The target is a bacterial VapC family toxin, the toxin half of a type II toxin-antitoxin system, and the sequence below may be one domain of it. VapC proteins are typically ribonucleases that a partner antitoxin holds in check.

Target sequence: MIFLDTNVLIYASDLESPFHRWSVETIVRHVAGDGAMINPVVLAEICLGDARPEVAADTIRSWGIEIVDLPVACTESCARAYNAFRAARKKTKGPAAPAMPLPDFFIGAHAEVLRIPVATADLGRYRGYFPNLKLLAPSNA

The binder is a minibinder of 83 residues.

Starting design: SKELFEKFMSQFNEKEKEIIEEVVEKVKEKLEEDDDDDDDDDDELIDIIYDAVEEYYKKHGLNNLTLLMSAVLQQFLFQLENR

Folding the sequences together gives this model.
Amino acid sequence: MIFLDTNVLIYASDLESPFHRWSVETIVRHVAGDGAMINPVVLAEICLGDARPEVAADTIRSWGIEIVDLPVACTESCARAYNAFRAARKKTKGPAAPAMPLPDFFIGAHAEVLRIPVATADLGRYRGYFPNLKLLAPSNA
Amino acid sequence: SKELFEKFMSQFNEKEKEIIEEVVEKVKEKLEEDDDDDDDDDDELIDIIYDAVEEYYKKHGLNNLTLLMSAVLQQFLFQLENR
């Protein structure tokens, strides 16, 4: 089972992206094998950029991708990762952290609770806040 | 399983199923031409399928490259298991 980050779905639909081929092959390999999934947070991000948000879930499911609801257990992992992010920004005197966790904290927390890897073209989203999370990325990321 | 495969394939119309079968046969031909007994990893198979699907995607104007590629791979693997 692989957890797909939002950027993998976006690049699979973007023929001009340098990550297009990798994104398509990653989705297809796992759909045909051990499975591929997203959650409602990924789906919401796709809907924000989609011309037809009302059919986005059905389109994603038609690709063989499973849409899995967030378990309550994600809240503890998300809070830990967000608190680590806040502490790191305070230490460097960066801008104040947002009042709410960013979407990638819910994605990372969900994959961490299920103990499955995340496929992403942007390792930096997860590496600093989910140190035990296995990441699958293209070589040019 | 056969039930999951048939459910997945039921989303395609007859014309789309014909295209998927044509691409599967082209993939089989390419694998026979290579006569590559020392390379059996999934990356080579995936690359062959991607190139064949991309050719048909451009020719037939199918809506989604990822969906066509997934259909071709799943049908190819199903045929290998049930030959």
């Amino acid at each position: 089972m692989i957890f797909l980050d939002t950027n993998v779905l976006i690049y699979a639909s973007d023929l001009e992206s340098p990550f297009h081929r990798w994104s398509v092959e990653t989705i297809v390999r796992h759909v045909a094998g051990d499975g591929a999934m997203i959650n409602p947070v990924v789906l919401a991000e796709i809907c924000l950029g989609d011309a037809r948000p009302e059919v986005a879930a059905d389109t994603i499911r038609s690709w063989g991708i499973e849409i899995v609801d967030l378990p309550v257990a994600c809240t503890e992992s998300c809070a830990r990762a967000y608190n680590a992010f806040r502490a790191a920004r305070k230490k460097t005197k960066g801008p104040a952290a947002p009042a709410m966790p960013l979407p990638d904290f819910f994605i990372g927390a969900h994959a961490e609770v299920l103990r499955i890897p995340v496929a992403t073209a942007d390792l930096g989203r997860y590496r600093g806040y989910f140190p035990n999370l296995k990441l699958l990325a293209p070589s040019n990321a | 399983s056969k039930e999951l495969f048939e459910k997945f394939m039921s989303q395609f119309n007859e014309k789309e199923k014909e295209i998927i079968e044509e691409v599967v046969e082209k993939v089989k031909e390419k694998l026979e031409e290579d006569d590559d007994d020392d390379d059996d990893d999934d990356d080579e198979l995936i690359d062959i399928i991607y190139d064949a699907v991309e050719e048909y995607y451009k020719k037939h104007g199918l809506n989604n490259l990822t969906l066509l590629m997934s259909a071709v791979l799943q049908q190819f693997l199903f045929q290998l298991e049930n030959r």

The site lies mostly on target helices, with a little loop. Its chemistry is mixed. Val24, Ile27, Val28, Val31 and Ala32 offer a greasy surface, and Trp63 adds a broad aromatic one. Around them sit the positive charges of Arg21, Arg29 and Arg61 and the negative charge of Glu25. Ser62 and Gly64 are small, and Leu15 and His20 complete the neighborhood. A binder here has to satisfy both the oily patches and the charges.

Structures and binding effects in these notes are all computed; none has been measured in a laboratory. The model also gives no trustworthy placement of the starting design on the target, so its contacts cannot be read residue by residue. Each trial is compared with the best design so far, called the parent. At the outset, the parent is the starting design.

Trial 1 makes two replacements on helix 3 of the binder, Ile46 to Tyr and Asp47 to Trp. What the old residues touch is unknown, for want of a reliable pose. Introduce the pair and what you get is a predicted decline in binding, so the parent stays. The new side chains have no dependable contacts either. Two bulky aromatic rings side by side may simply be hard to accommodate, but the trial cannot say which one costs more.

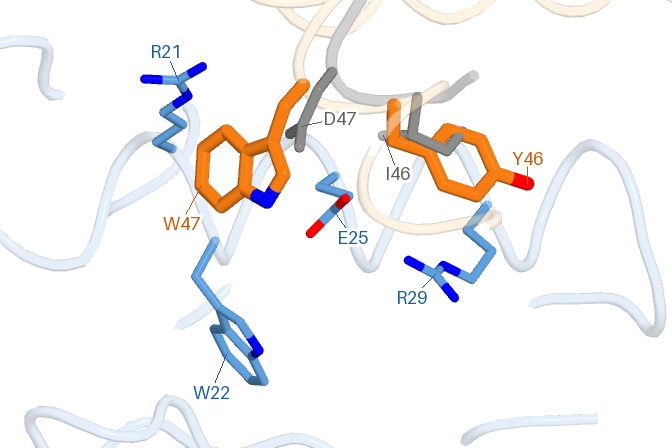
Close-up of Ile46 to Tyr and Asp47 to Trp, old side chains gray and new ones orange, with target residues Arg21, Trp22, Glu25 and Arg29 in blue. Throughout, dashed lines are the polar contacts of just the one model drawn; the text goes by what most predictions agree on, which may be fewer bonds.

Trial 2 turns to a binder loop, with Asn64 to Met. Asn64 has no contacts that can be trusted in the parent. With this replacement, binding weakens in the prediction, and the parent is kept. Met64 cannot be placed reliably, so the reason is a guess: methionine is greasy and gives up the hydrogen-bonding amide of asparagine.

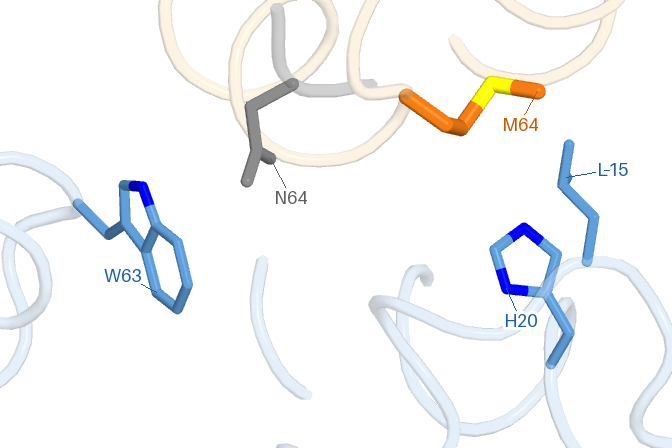
Close-up of Asn64 to Met, with target residues Leu15, His20 and Trp63.

Trial 3 pairs Phe8 to Tyr on helix 1 with Thr66 to Ala on helix 4. Again the parent shows no firm contacts for either residue. The combination is unfavorable for binding, as modelled, and is not carried forward. The first replacement adds a hydroxyl to a ring and the second trims a side chain. With both made at once and no clear pose, the loss cannot be assigned.

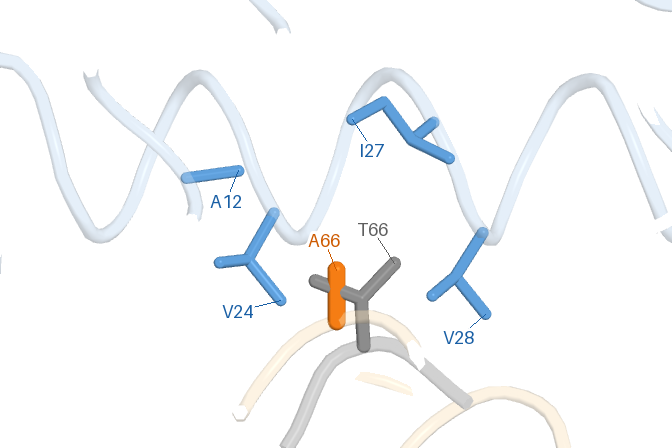
Close-up of Thr66 to Ala, with target residues Ala12, Val24, Ile27 and Val28.

Trial 4 replaces two neighbors on helix 3, Tyr50 to Trp and Asp51 to Tyr. Their partners on the target are unresolved. Introduce both and what you get is a decline in predicted binding; the parent stands. The new contacts are just as uncertain. One possible cause is the loss of a negative charge at position 51, since the target site carries several arginines, but the change at position 50 could matter as much.

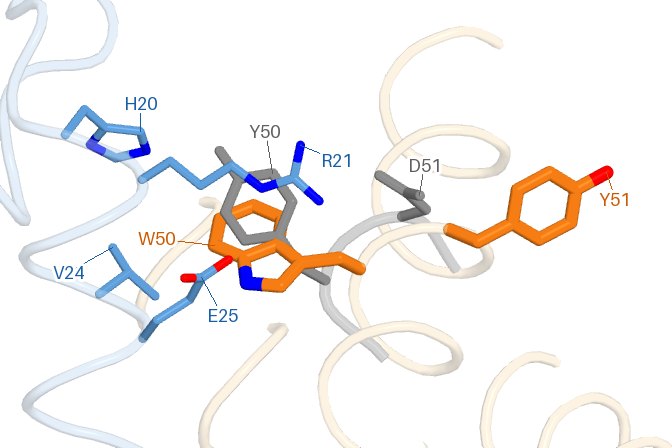
Close-up of Tyr50 to Trp and Asp51 to Tyr, with target residues His20, Arg21, Val24 and Glu25.

Trial 5 combines Asp47 to Phe on helix 3 with Met69 to Tyr on helix 4. Neither old residue has a contact we can rely on. With these replacements, binding is expected to weaken, and the parent is unchanged. Both put a rigid ring where a more slender side chain was, which may be too much bulk. No settled pose exists to test that idea, or to separate the two effects.

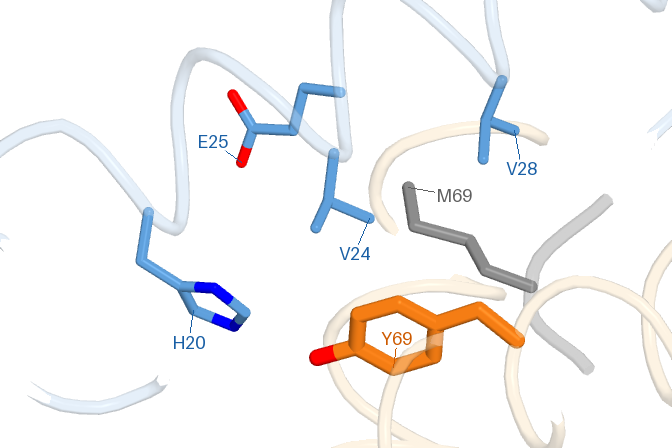
Close-up of Met69 to Tyr, with target residues His20, Val24, Glu25 and Val28.

Trial 6 is a single, subtle replacement on helix 4, Leu73 to Ile. The parent's contacts at this position are undefined. The replacement is unfavorable for binding by prediction, so leucine remains. The two side chains are equally greasy and have the same number of atoms, so the likely difference is shape: isoleucine branches closer to the backbone. The model does not show which surface notices.

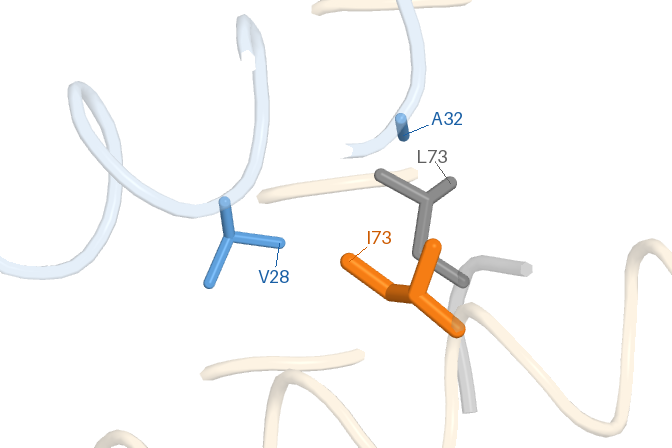
Close-up of Leu73 to Ile, with target residues Val28 and Ala32.

Trial 7 returns to helix 3 with Asp43 to Glu and Tyr50 to Gln. Once more, the old contacts are not known. Introduce the two together and what you get is a computed decline in binding, and the parent holds its place. Glutamate keeps the charge of aspartate on a longer arm, whereas glutamine gives up an aromatic ring altogether. The second looks like the more drastic change, though nothing here isolates it.

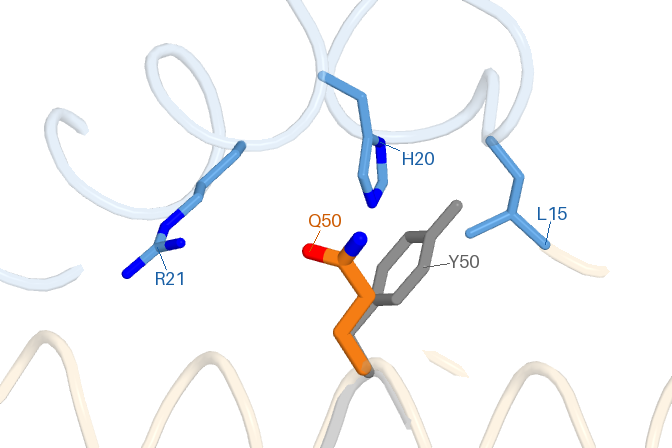
Close-up of Tyr50 to Gln, the old binder laid onto the new pose, with target residues Leu15, His20 and Arg21.

Trial 8 makes two replacements on helix 4, Thr66 to Tyr and Leu73 to Lys. The parent gives no secure contacts for either. With both in place, binding weakens according to the model, and the parent goes forward as it was. Lysine puts a positive charge where a greasy side chain was, and tyrosine is much larger than threonine. Either could hurt, and the pose is too uncertain to choose between them.

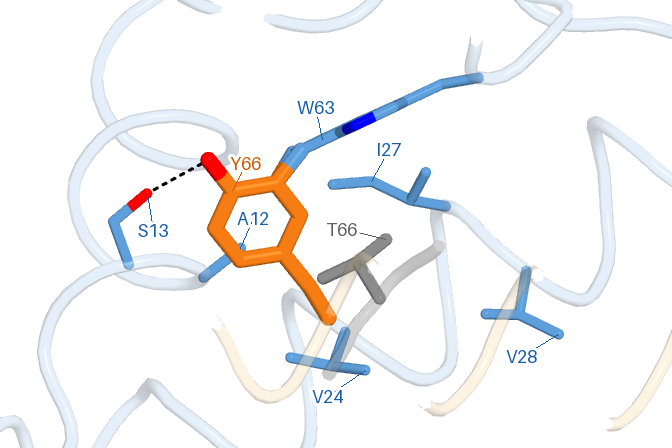
Close-up of Thr66 to Tyr, with target residues Ala12, Ser13, Val24, Ile27, Val28 and Trp63.

Trial 9 tests Gln74 to Arg, also on helix 4. What Gln74 meets on the target is not established. The replacement is neutral for binding, as far as the prediction can tell, and the parent is retained. Both side chains are long and polar, so a plausible reading is that position 74 makes little use of its side chain and tolerates the added charge.

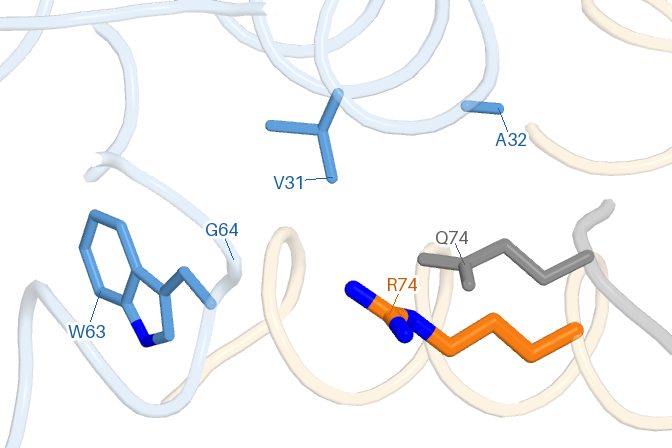
Close-up of Gln74 to Arg, with target residues Val31, Ala32, Trp63 and Gly64.

Trial 10 changes Leu65 to Glu at the start of helix 4. No contact of Leu65 can be stated with confidence. Introduce this replacement and what you get is a decline in predicted binding, so the parent is kept. Glutamate's contacts are unclear too. The swap trades a greasy side chain for a charged one, and if leucine is at least partly buried, that charge would be costly.

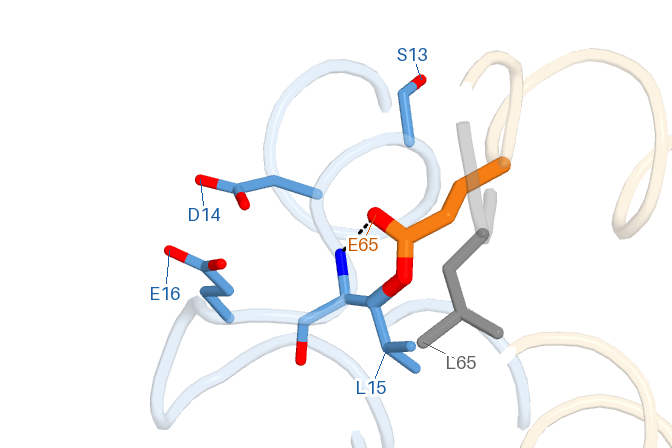
Close-up of Leu65 to Glu, the old binder laid onto the new pose, with target residues Ser13, Asp14, Leu15 and Glu16.

Trial 11 moves to helix 1, with Gln11 to Lys. The parent's interactions at this residue are still unresolved. With lysine here, binding is predicted to weaken, and glutamine stays. Since the site already holds several arginines, another positive charge is probably unwelcome. That is a general argument about charge, not something a pose confirms.

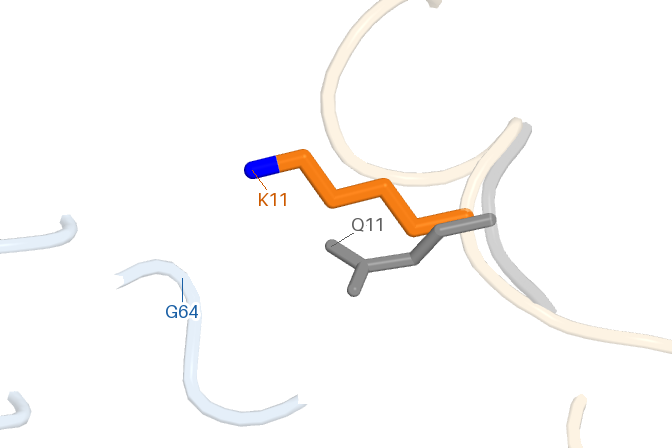
Close-up of Gln11 to Lys, the old binder laid onto the new pose, with target residue Gly64.

Trial 12 replaces two acids on helix 3, Asp42 to Tyr and Asp47 to Leu. Their contacts in the parent cannot be specified. The pair is unfavorable for binding, the model suggests, and the parent does not change. Each replacement exchanges a small charged group for a larger, less polar one, which may suit this mixed surface poorly. How the cost divides between them is unknown.

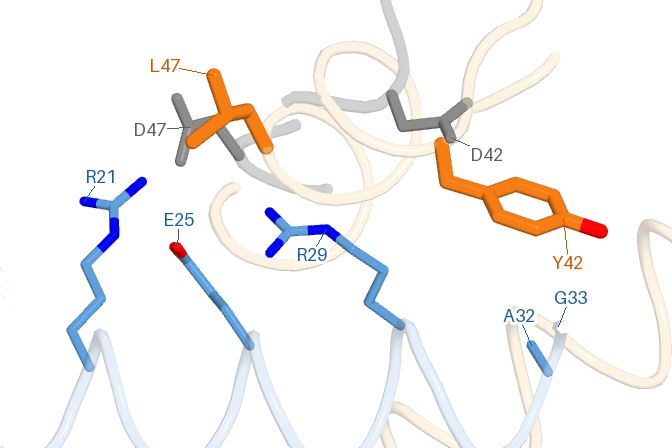
Close-up of Asp47 to Leu and Asp42 to Tyr, with target residues Arg21, Glu25, Arg29, Ala32 and Gly33.

Trial 13 takes position 47 on its own, with Asp47 to Tyr. The parent still offers no firm view of what Asp47 touches. Introduce tyrosine and what you get is an expected decline in binding; aspartate remains. Because this is a single replacement, the loss belongs to position 47. A large ring appears to be a poor substitute for a small polar side chain, although its contacts are not defined.

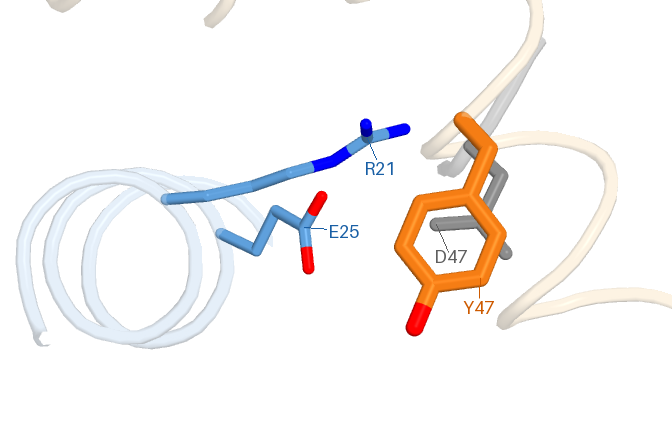
Close-up of Asp47 to Tyr, with target residues Arg21 and Glu25.

Trial 14 pairs Asp42 to Asn with Ile46 to Gln, both on helix 3. The old residues' partners remain unknown. With these two, binding weakens in the computation, and the parent is left alone. Asparagine removes a charge, and glutamine puts a polar group where a greasy one was. The second may cost contact with oily surface, but the two effects are tangled together.

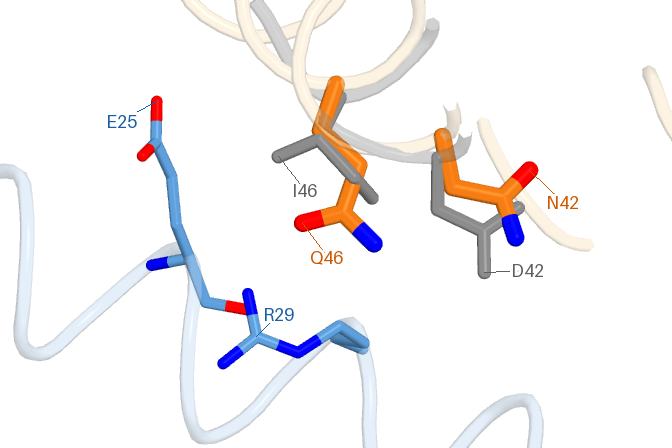
Close-up of Ile46 to Gln and Asp42 to Asn, with target residues Glu25 and Arg29.

Trial 15 replaces Lys7 with Phe on helix 1. Nothing dependable can be said of Lys7's contacts in the parent. Lys7 to Phe is strongly favorable for predicted binding, a large improvement, and the design that carries it becomes the new parent. It also has a pose clear enough to read: Phe7 rests against the target's Ser62 and Gly64. A likely reason is that a greasy ring gains more by covering these small residues than a charged lysine would.

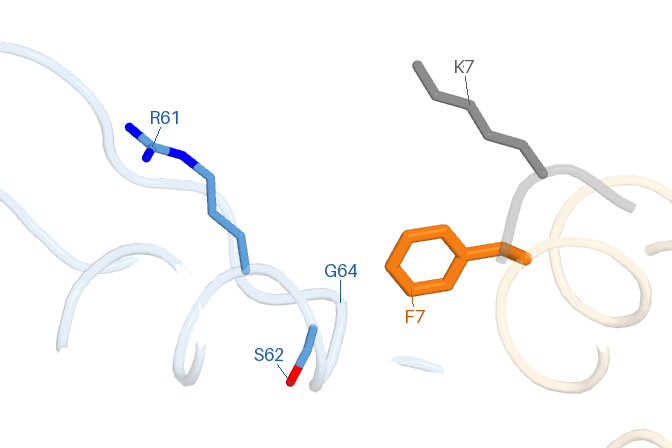
Close-up of Lys7 to Phe, with target residues Arg61, Ser62 and Gly64.

Trial 16 tests Thr66 to Ala by itself, now in the parent with Phe7. Here the old contacts are visible: Thr66 sits against the target's Ile27 and Trp63. Introduce alanine and what you get is a decline in binding, by prediction, so threonine stays. Ala66 no longer reaches those two residues and only grazes Val24 and Val28. The smaller side chain probably leaves too little surface in contact.

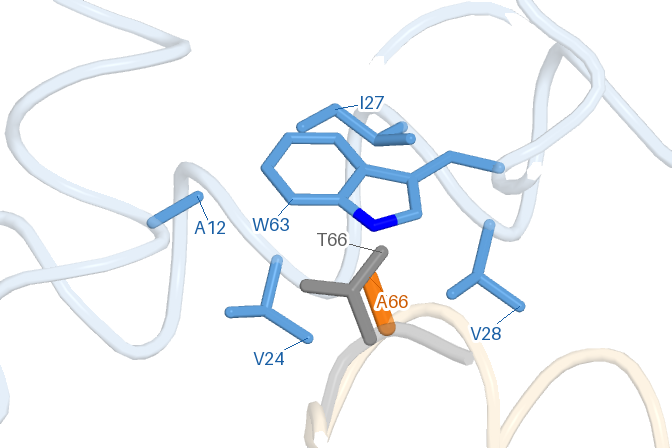
Close-up of Thr66 to Ala, with target residues Ala12, Val24, Ile27, Val28 and Trp63.

Trial 17 combines Asp47 to Ser on helix 3 with Asn64 to Asp in the loop. In the parent, the backbone of residue 47 hydrogen-bonds to the target's Arg21 and the Asp47 side chain forms a salt bridge with it, but that acid also lies close to Glu25, a like charge. Asn64 hydrogen-bonds to Trp63 and lies against it. With both replacements, binding improves in the prediction, and this design becomes the parent. Ser47 keeps the backbone hydrogen bond and adds one from its side chain to Arg21, while Asp64 keeps the same kinds of contact with Trp63. Relief from Glu25 may outweigh the lost salt bridge, but the two replacements are never separated.

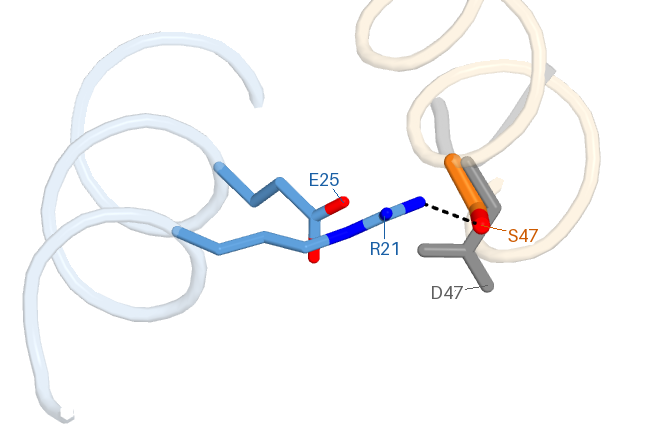
Close-up of Asp47 to Ser, with target residues Arg21 and Glu25.

Trial 18 joins Asp42 to Glu on helix 3 with Gln74 to Asn on helix 4. In the parent, Asp42 has no lasting contact with the target, and Gln74 only brushes Ala32. The pair is unfavorable for binding, as computed, and the parent is kept. Glu42 now lightly meets Arg29, and Asn74 touches Ala32 no more than before. Elsewhere, the binder's Met69 exchanges Val24 for Glu25, and Leu73 settles against Val28 and Ala32. These contacts do not explain the decline.

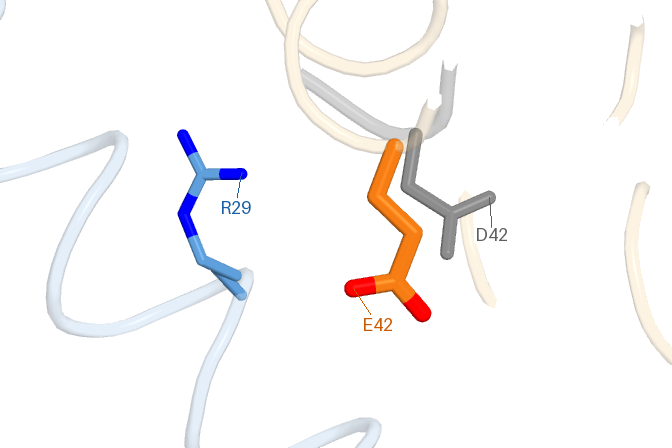
Close-up of Asp42 to Glu, with target residue Arg29.

The best design overall is therefore the parent from trial 17, which carries Lys7 to Phe, Asp47 to Ser and Asn64 to Asp. It is predicted to bind far better than the starting design, and its modelled interface is a confident one.

Final design: SKELFEFFMSQFNEKEKEIIEEVVEKVKEKLEEDDDDDDDDDDELISIIYDAVEEYYKKHGLNDLTLLMSAVLQQFLFQLENR

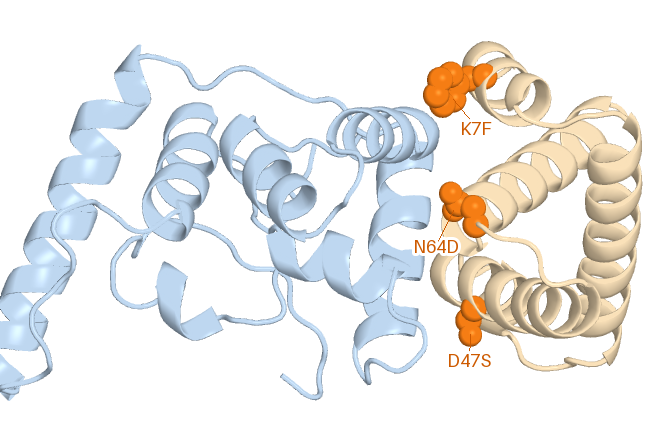
The whole final complex, target in pale blue and binder in pale orange, with the side chains that differ from the start shown as orange spheres.

What, then, does this target want from a binder? The predictions favor greasy or aromatic side chains on helix 1 facing the end of the site. Phe7 covers Ser62 and Gly64, and its arrival brings the largest gain. Phe8 lies against Val31 and Trp63. Beside them, the Gln11 side chain hydrogen-bonds to the backbone of Ser62, and lysine at that position is predicted to be worse.

Helix 3 answers the target's charges. Asp43 pairs with Arg29, and Asp51 with Arg21, so acids look well placed at both positions; the replacements tried there always came with others, so the support is indirect. Position 47 seems to want something small and polar. Tyrosine fails there alone, tryptophan, phenylalanine and leucine fail in company, and serine succeeds alongside Asp64. Tyr50 hydrogen-bonds to His20 and also covers Arg21 and Val24, Ile46 lies over Glu25 and Arg29, and Tyr57 meets Leu15. Changes at 46 and 50 come out worse, though never tested singly.

In the loop, position 64 favors a polar side chain that can hydrogen-bond to Trp63. Methionine is predicted to be worse, while the step from asparagine to aspartate is unproven on its own. On helix 4, Thr66 fits against Trp63: alanine appears too small, and tyrosine, tested only with another change, may be too large. Met69 supplies greasy contact with Val24 and Val28. Leucine is the better choice at 65 and 73 in the single replacements tried, and position 74 accepts arginine without apparent cost.

The things to avoid are bulky side chains at 47, extra positive charge at 11, and a charge in place of leucine at 65. The broader habit worth learning is to match each patch in kind, oily against oily and acid against arginine, and to check whether a helpful charge also sits too near one of its own sign.